User: What surface does this minibinder cover on its target, a zinc ribbon domain-containing protein from Bacteroidota?

Target: MEVSMEREQVDYILVYFSYLMTSDEALALRHCTSSEKLATMTEGDREKMTPIYLSKGWLTDEKDALDLLKDGIDRFYQNVAERIMAEHADKVFMNKCPKCGRLARTPKARQCGHCGNEWR

Starting binder: SEEVIRELERYAKELVKKPDKEKLRKAIELAKKNGLRFIFLYFLSKYHPEAFGPSLEALHMEFIRKPKEEFVGLLYDRLRDYNQ

Computed backbone of the complex, before any changes:
């Protein structure tokens, strides 16, 4: 039976270990956030700002980066987290509660938000 | 506007020294209303780089994706845990 990473673990890795992303992965993520911002603009403002965003690297037209997004942002997050754990597990501190085994909310947490256990 | 940006910076300076959920909620709503989400996160990273510096793009996406109260909790937990 295959065990996939839980969303909680994926989010934790992306938020605290995003420095382990490849250049293509970082470009893809920035492209997503920039696309959301452009989507809030009027058509005229979007037409004006899109080439500026491309020139600044806030958007990308690179195929390798865009291919990473082909199945949506959630699948992208999952794929990035799985790659980081496959290649850099030794650099990823998974701060698990010593009592219940659940992942703490941050790498520096000294308390479990799930069972209330505290550690130093 | 320049006034809002200064207010967000003031919030970030205060919050990194003393985490406070209500102040976070106010700063987050101000940033969201004025389209200054990334600017507020940038100020947090400026004044607490260990907690926020490595993850600005991912945090920006979470600020966009998550309901306000969930994101308030996410930032509060981070501020609390990195100020221990």
């Amino acid at each position: 039976m295959e065990v996939s990473m839980e969303r909680e673990q994926v989010d934790y890795i992306l938020v605290y270990f995003s420095y382990l992303m490849t250049s293509d992965e970082a470009l893809a993520l920035r492209h997503c956030t920039s696309s959301e911002k452009l989507a809030t603009m009027t058509e005229g403002d979007r037409e004006k700002m899109t080439p500026i965003y491309l020139s600044k690297g806030w958007l990308t037209d690179e195929k390798d980066a865009l291919d990473l997004l082909k199945d949506g942002i959630d699948r992208f997050y999952q794929n990035v987290a799985e790659r980081i754990m496959a290649e850099h597990a030794d650099k990823v501190f998974m701060n698990k509660c010593p009592k219940c085994g659940r992942l703490a909310r941050t790498p520096k947490a000294r308390q479990c938000g799930h069972c209330g256990n505290e550690w130093r | 506007s320049e006034e809002v940006i200064r207010e967000l910076e003031r919030y970030a300076k205060e919050l990194v020294k003393k985490p406070d959920k209500e102040k976070l909620r106010k700063a987050i709503e101000l940033a969201k209303k004025n389209g200054l989400r990334f600017i507020f996160l940038y100020f947090l990273s400026k004044y607490h780089p260990e907690a926020f510096g490595p993850s600005l793009e991912a945090l920006h996406m979470e600020f966009i994706r998550k309901p306000k109260e969930e994101f308030v909790g996410l930032l509060y937990d981070r501020l609390r845990d990195y100020n221990q």

Reply: It covers a mostly helical face and a neighbouring loop. The binder's fourth helix lies across a hydrophobic patch that includes target Leu29, Ile73 and Tyr77, with charged residues around the rim. Its fifth helix meets target Tyr16 and the loop from Arg105 to Gln111. All structures and outcomes here are computed, with none measured in an experiment.

User: With the starting binder as the reference, what does Glu62Ile do?

Reply: It is predicted to diminish binding. Binder Glu62, in the fourth helix, sits near the negative target Asp11 but hydrogen bonds to target Tyr77. The mutant cannot be placed reliably, so I can only infer that the bond is worth more than relief from that repulsion.

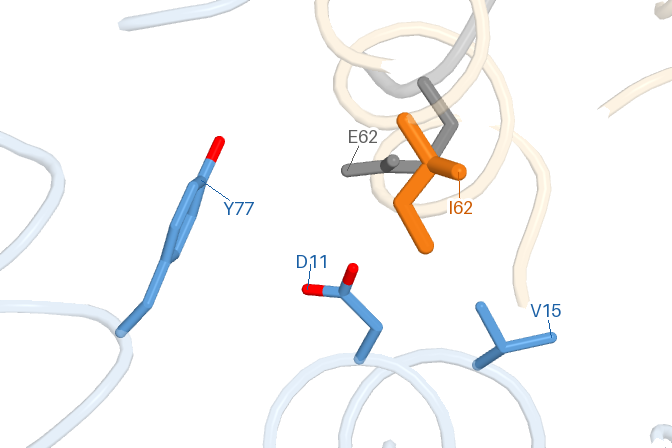
Binder Glu62Ile near target Asp11, Val15 and Tyr77, with the old side chain gray, the new one orange and target residues blue. Each close-up shows one of several predicted models, with close polar atoms joined by dashes; the text goes by what most predictions agree on, which may be fewer bonds.

User: What about Arg80Asn in the fifth helix?

Reply: That mutant ranks lower. Binder Arg80 only grazes target Gln111, and asparagine makes no lasting contact. Binder Asp81 also loses its hydrogen bond to Gln111, so the cost may be indirect.

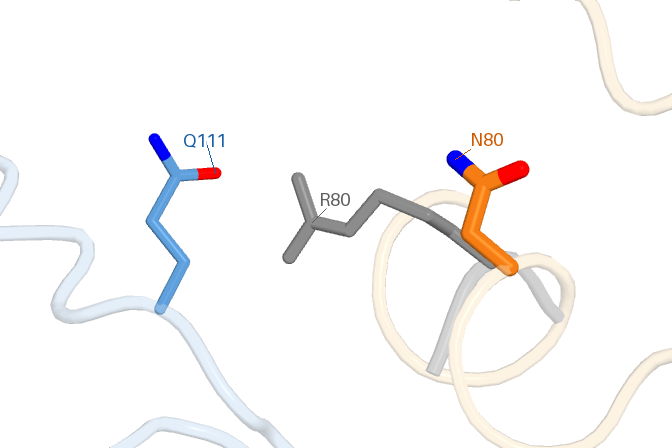
Binder Arg80Asn beside target Gln111.

User: And Ser55Ala/Glu57Arg?

Reply: The pair is predicted to diminish binding greatly. Binder Ser55, in the loop before the fourth helix, hydrogen bonds to the backbone of target Val15, while binder Glu57 forms a salt bridge with target Arg30. Alanine lacks the hydroxyl, and arginine would set two positive charges together. The mutant's pose is uncertain, and either mutation could be responsible.

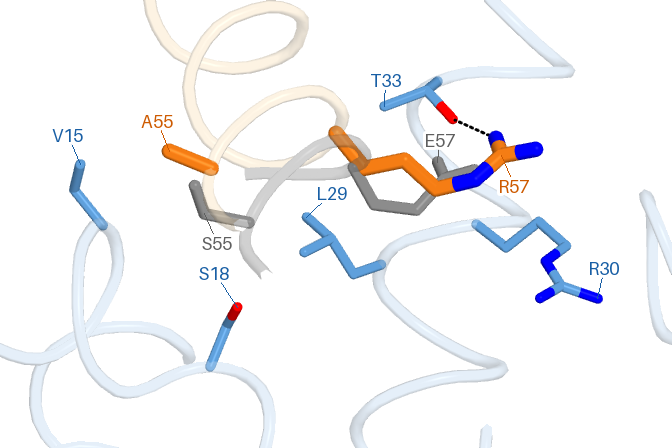
Binder Ser55Ala/Glu57Arg with target Val15, Ser18, Leu29, Arg30 and Thr33.

User: How does Ala58Gly fare?

Reply: It ranks far lower. Binder Ala58, in the fourth helix, lightly brushes target Leu14, Val15, Leu29 and Tyr77. No dependable pose emerges for glycine, which plausibly leaves a gap in this hydrophobic patch and loosens the helix.

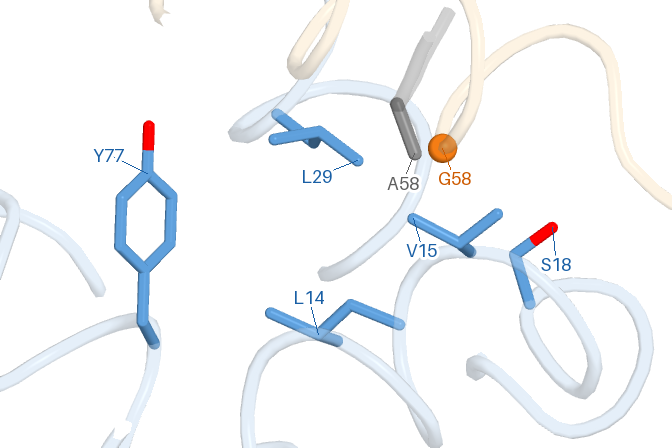
Binder Ala58Gly among target Leu14, Val15, Ser18, Leu29 and Tyr77.

User: What happens with Tyr82Ile?

Reply: The ranking is essentially unchanged, and the reference stays. Binder Tyr82, in the fifth helix, rests against target Tyr16 and Lys108. Isoleucine keeps Lys108, exchanges Tyr16 for target Thr106, and makes a backbone hydrogen bond to target Arg110. Other contacts come and go, apparently balancing out.

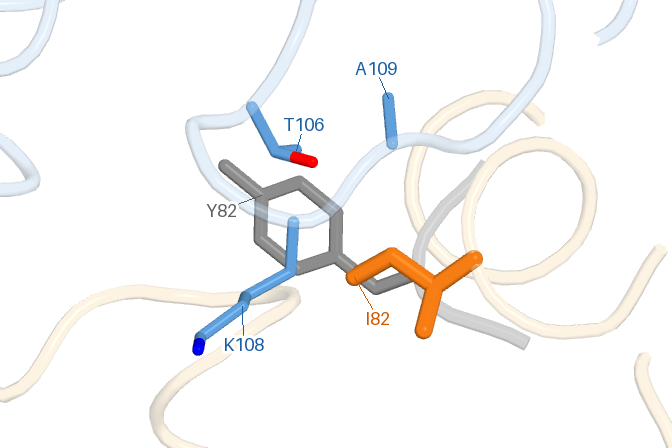
Binder Tyr82Ile with target Thr106, Lys108 and Ala109, the old binder overlaid on the new pose.

User: And Arg65Tyr?

Reply: This one is predicted to diminish binding. Binder Arg65, at the end of the fourth helix, forms a salt bridge with target Asp74, despite lying near the positive target Arg7. Neutral tyrosine cannot keep that bridge, a likely cost, though the mutant's placement is unreliable.

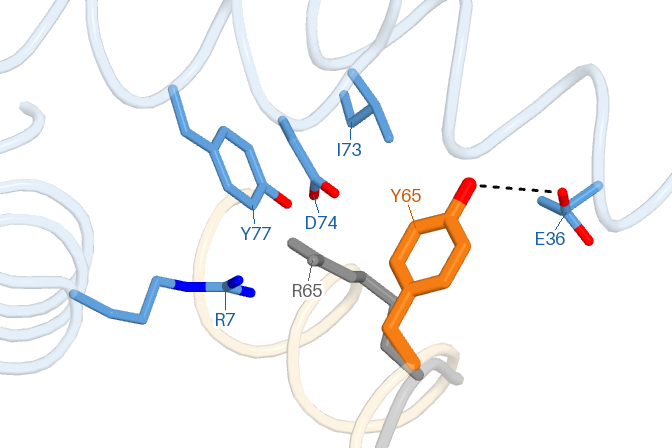
Binder Arg65Tyr with target Arg7, Glu36, Ile73, Asp74 and Tyr77.

User: What does Ser55Met do?

Reply: It ranks much lower, with no trustworthy pose. Methionine cannot reproduce the serine's hydrogen bond to the backbone of target Val15, and its length may be hard to accommodate.

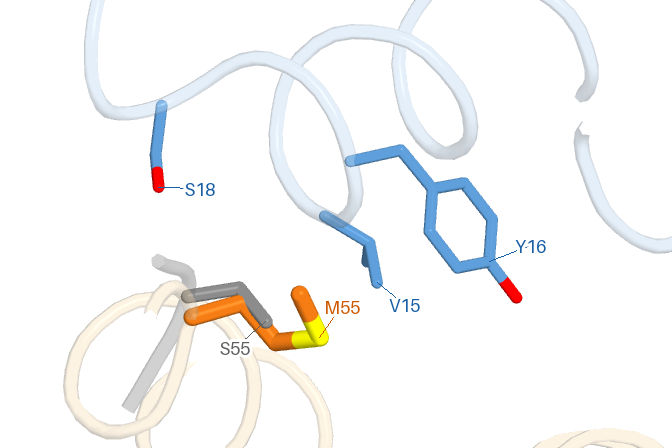
Binder Ser55Met near target Val15, Tyr16 and Ser18.

User: What about Arg65His/Arg80His?

Reply: Together they are predicted to diminish binding sharply. Histidine is shorter than arginine and mostly neutral, so it is a poor substitute in the salt bridge to target Asp74, and may miss target Gln111 too. The pose is unresolved, and the loss cannot be divided between the mutations.

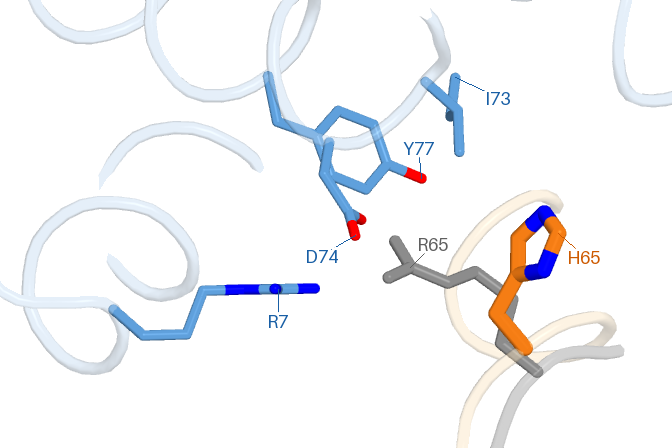
Binder Arg65His with target Arg7, Ile73, Asp74 and Tyr77.

User: And Ser55Val?

Reply: Valine ranks lower than the reference. It is closer to serine in size than methionine is, but also has no hydroxyl for the backbone of target Val15. That suggests the polar group matters, although this pose is doubtful too.

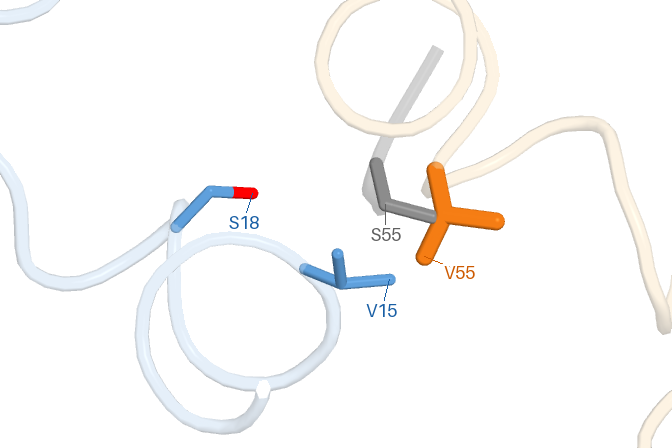
Binder Ser55Val beside target Val15 and Ser18.

User: How about Ser55Asn/Glu57Arg?

Reply: The combination is predicted to diminish binding. Asparagine can hydrogen bond, but with a different reach from serine, and binder Arg57 again gives up the salt bridge to target Arg30. Without a settled pose or either mutation alone, their effects stay entangled.

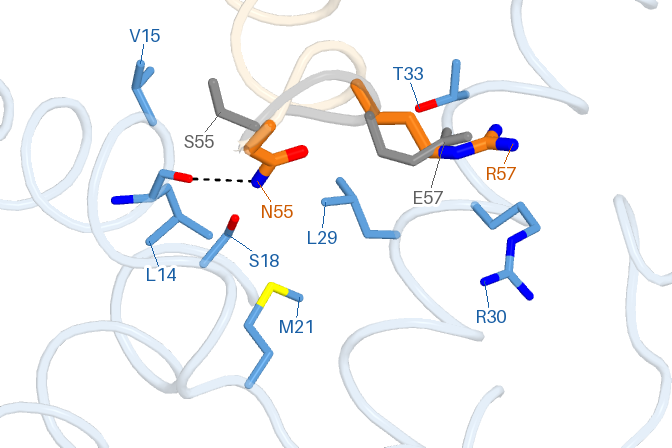
Binder Ser55Asn/Glu57Arg with target Leu14, Val15, Ser18, Met21, Leu29, Arg30 and Thr33.

User: What does Pro54Ala do in that loop?

Reply: It is predicted to boost binding, and becomes the reference. Both residues hydrogen bond through their backbone to target Ser18. Target Thr33 gains a contact with binder Ile64 and loses its hydrogen bond to binder Glu57. These shifts do not clearly explain the gain; perhaps the loop settles better without proline's rigid ring.

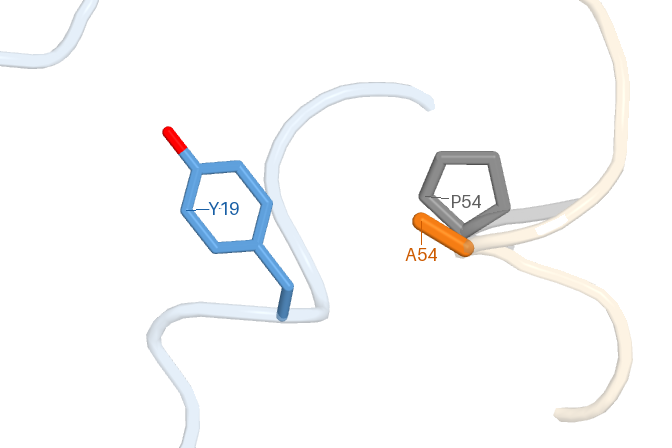
Binder Pro54Ala near target Tyr19.

User: And Ala58Val on that background?

Reply: The mutant ranks far higher and takes over as the reference. Where alanine only skims the surface, valine nestles against target Leu14, Val15, Ser18 and Leu29. Its extra methyl groups probably fill spare hydrophobic space, which also fits the loss seen with glycine.

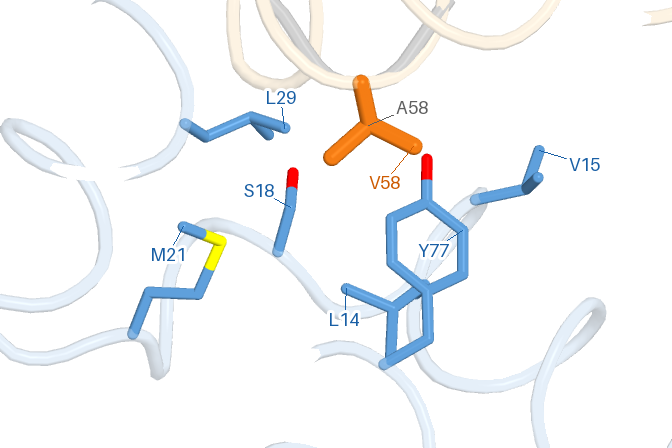
Binder Ala58Val among target Leu14, Val15, Ser18, Met21, Leu29 and Tyr77.

User: How does Glu62Ile fare against this reference?

Reply: It is predicted to diminish binding substantially. Glutamate both hydrogen bonds to target Tyr77 and lies against it, whereas isoleucine touches target Val15 instead. Binder Val58 and Met61 also lose contact with target Leu29, suggesting that Glu62 helps seat the helix.

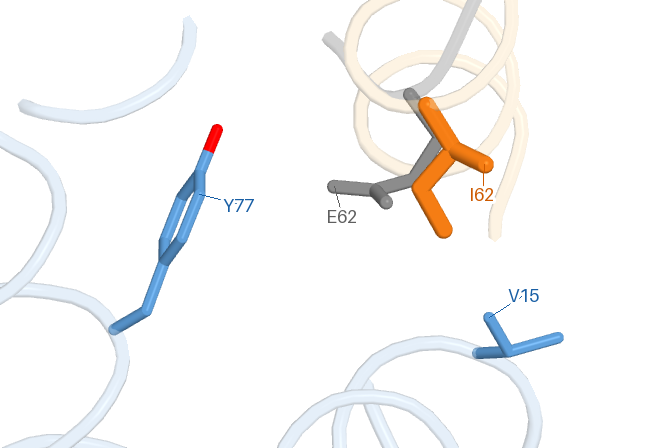
Binder Glu62Ile with target Val15 and Tyr77.

User: And Glu62Ile/Gly73Asp?

Reply: That also ranks far lower. In the fifth helix, binder Gly73 has no regular partner, and aspartate adds a salt bridge to target Arg105. But binder Ile62, now against target Asp11, again gives up target Tyr77, and the same Leu29 contacts disappear. Glu62Ile alone produces a large loss, so the new bridge evidently cannot make up for it.

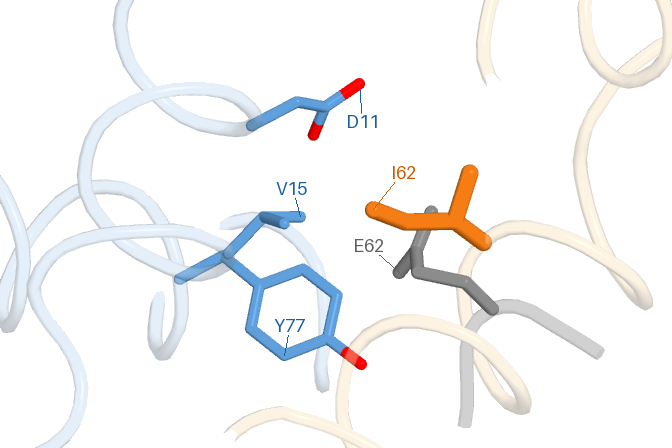
Binder Glu62Ile with target Asp11, Val15 and Tyr77.

User: What about Arg37Ser in the third helix?

Reply: It ranks lower. Neither arginine nor serine keeps any contact with the target from here, so the contacts offer no explanation.

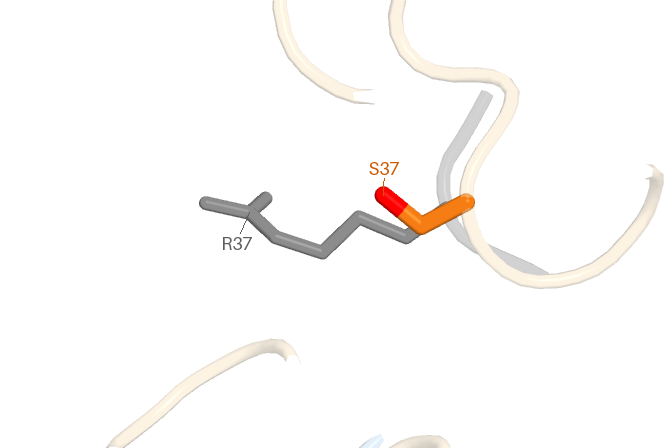
Binder Arg37Ser, with no target residue near enough to draw.

User: What happens with Val58Phe/Arg65Val?

Reply: A large drop in binding is predicted. Binder Phe58 still meets target Leu14, Val15 and Leu29, and reaches target Tyr77, which binder Met61 no longer touches. Binder Val65 contacts target Glu36, giving up arginine's bridge to target Asp74 and its contact with Tyr77. Crowding by the ring, the missing bridge or both could be to blame.

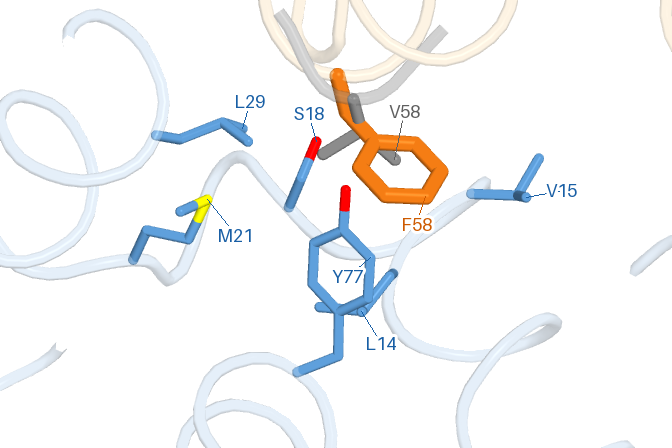
Binder Val58Phe among target Leu14, Val15, Ser18, Met21, Leu29 and Tyr77.

User: And Lys66Arg/Arg78Ile?

Reply: This mutant ranks higher and becomes the reference. Just after the fourth helix, binder Arg66 keeps lysine's salt bridge to target Asp11 without the close approach to the positive target Arg7. In the fifth helix, binder Ile78 stays against target Tyr16 but drops arginine's hydrogen bond to the backbone of target Val15. Binder Ala54 also gains contact with target Tyr19, while binder Tyr82 leaves Tyr16. Less repulsion or a more hydrophobic partner for Tyr16 could help, but neither mutation is isolated.

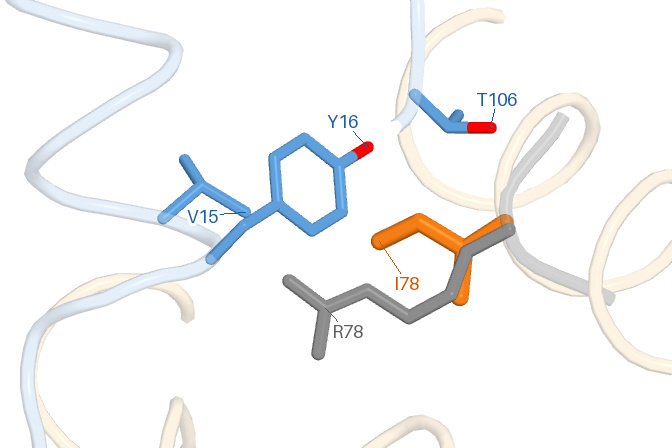
Binder Arg78Ile with target Val15, Tyr16 and Thr106.

User: What does Ala54Asn do?

Reply: It ranks about level, so alanine stays. Asparagine keeps the backbone hydrogen bond to target Ser18 and the contact with target Tyr19, although binder Asp77 loses its bridge to target Arg105. Bonding through the backbone may explain why either side chain serves.

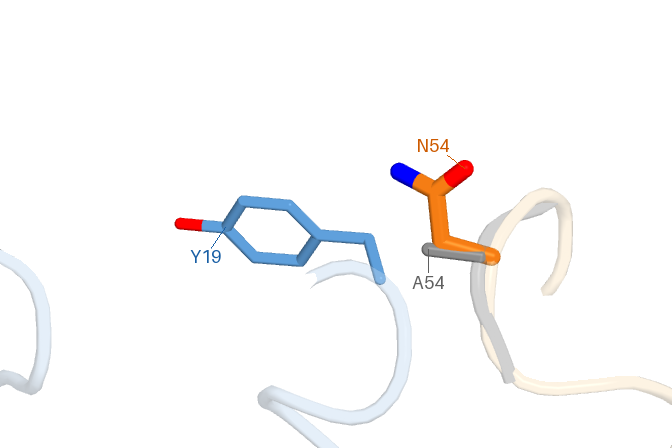
Binder Ala54Asn beside target Tyr19.

User: Which design is best overall?

Reply: The one carrying Pro54Ala/Ala58Val/Lys66Arg/Arg78Ile. It ranks far higher than the starting binder, and its interface is modelled with confidence.

Final binder: SEEVIRELERYAKELVKKPDKEKLRKAIELAKKNGLRFIFLYFLSKYHPEAFGASLEVLHMEFIRRPKEEFVGLLYDILRDYNQ

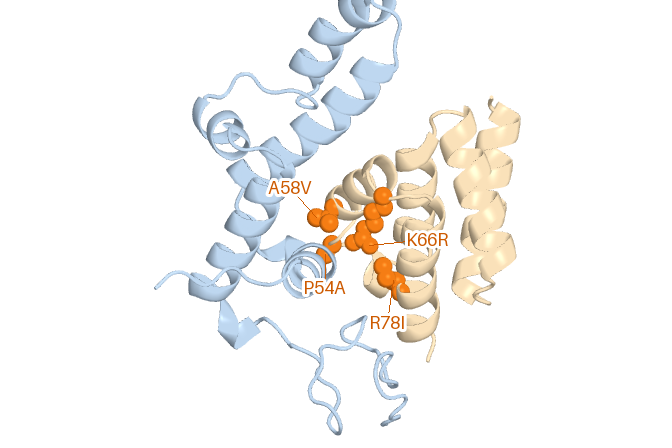
The whole final complex, with the target pale blue, the binder pale orange and side chains that differ from the start as orange spheres.

User: So what does this target want from a binder?

Reply: The predictions favor a hydrophobic centre on the fourth helix. Binder position 58 does best with compact, branched valine against target Leu14, Val15 and Tyr77. Beside it, binder Met61, never varied, spans target Leu29, Cys32, Thr33, Ile73 and Tyr77.

Around that centre, they favor polar partners: binder Glu62 for target Tyr77, Glu57 for target Arg30, Arg65 for target Asp74, and Arg66 for target Asp11. The binder's loop suits a small serine at 55 and alanine or asparagine at 54. On the fifth helix, binder Ile78, supported only together with Arg66, meets target Tyr16. Binder Asp77 and Asp81 engage the target's Arg105 to Gln111 loop, and binder position 82 accepts tyrosine or isoleucine.

The predictions disfavor glycine at binder position 58, methionine or valine at 55, isoleucine at 62, and replacing Arg65. Phenylalanine at 58 and arginine at 57 are suspect, though seen only in pairs. Binder Arg37 and Arg80 also appear worth keeping, despite having little or no contact with the target.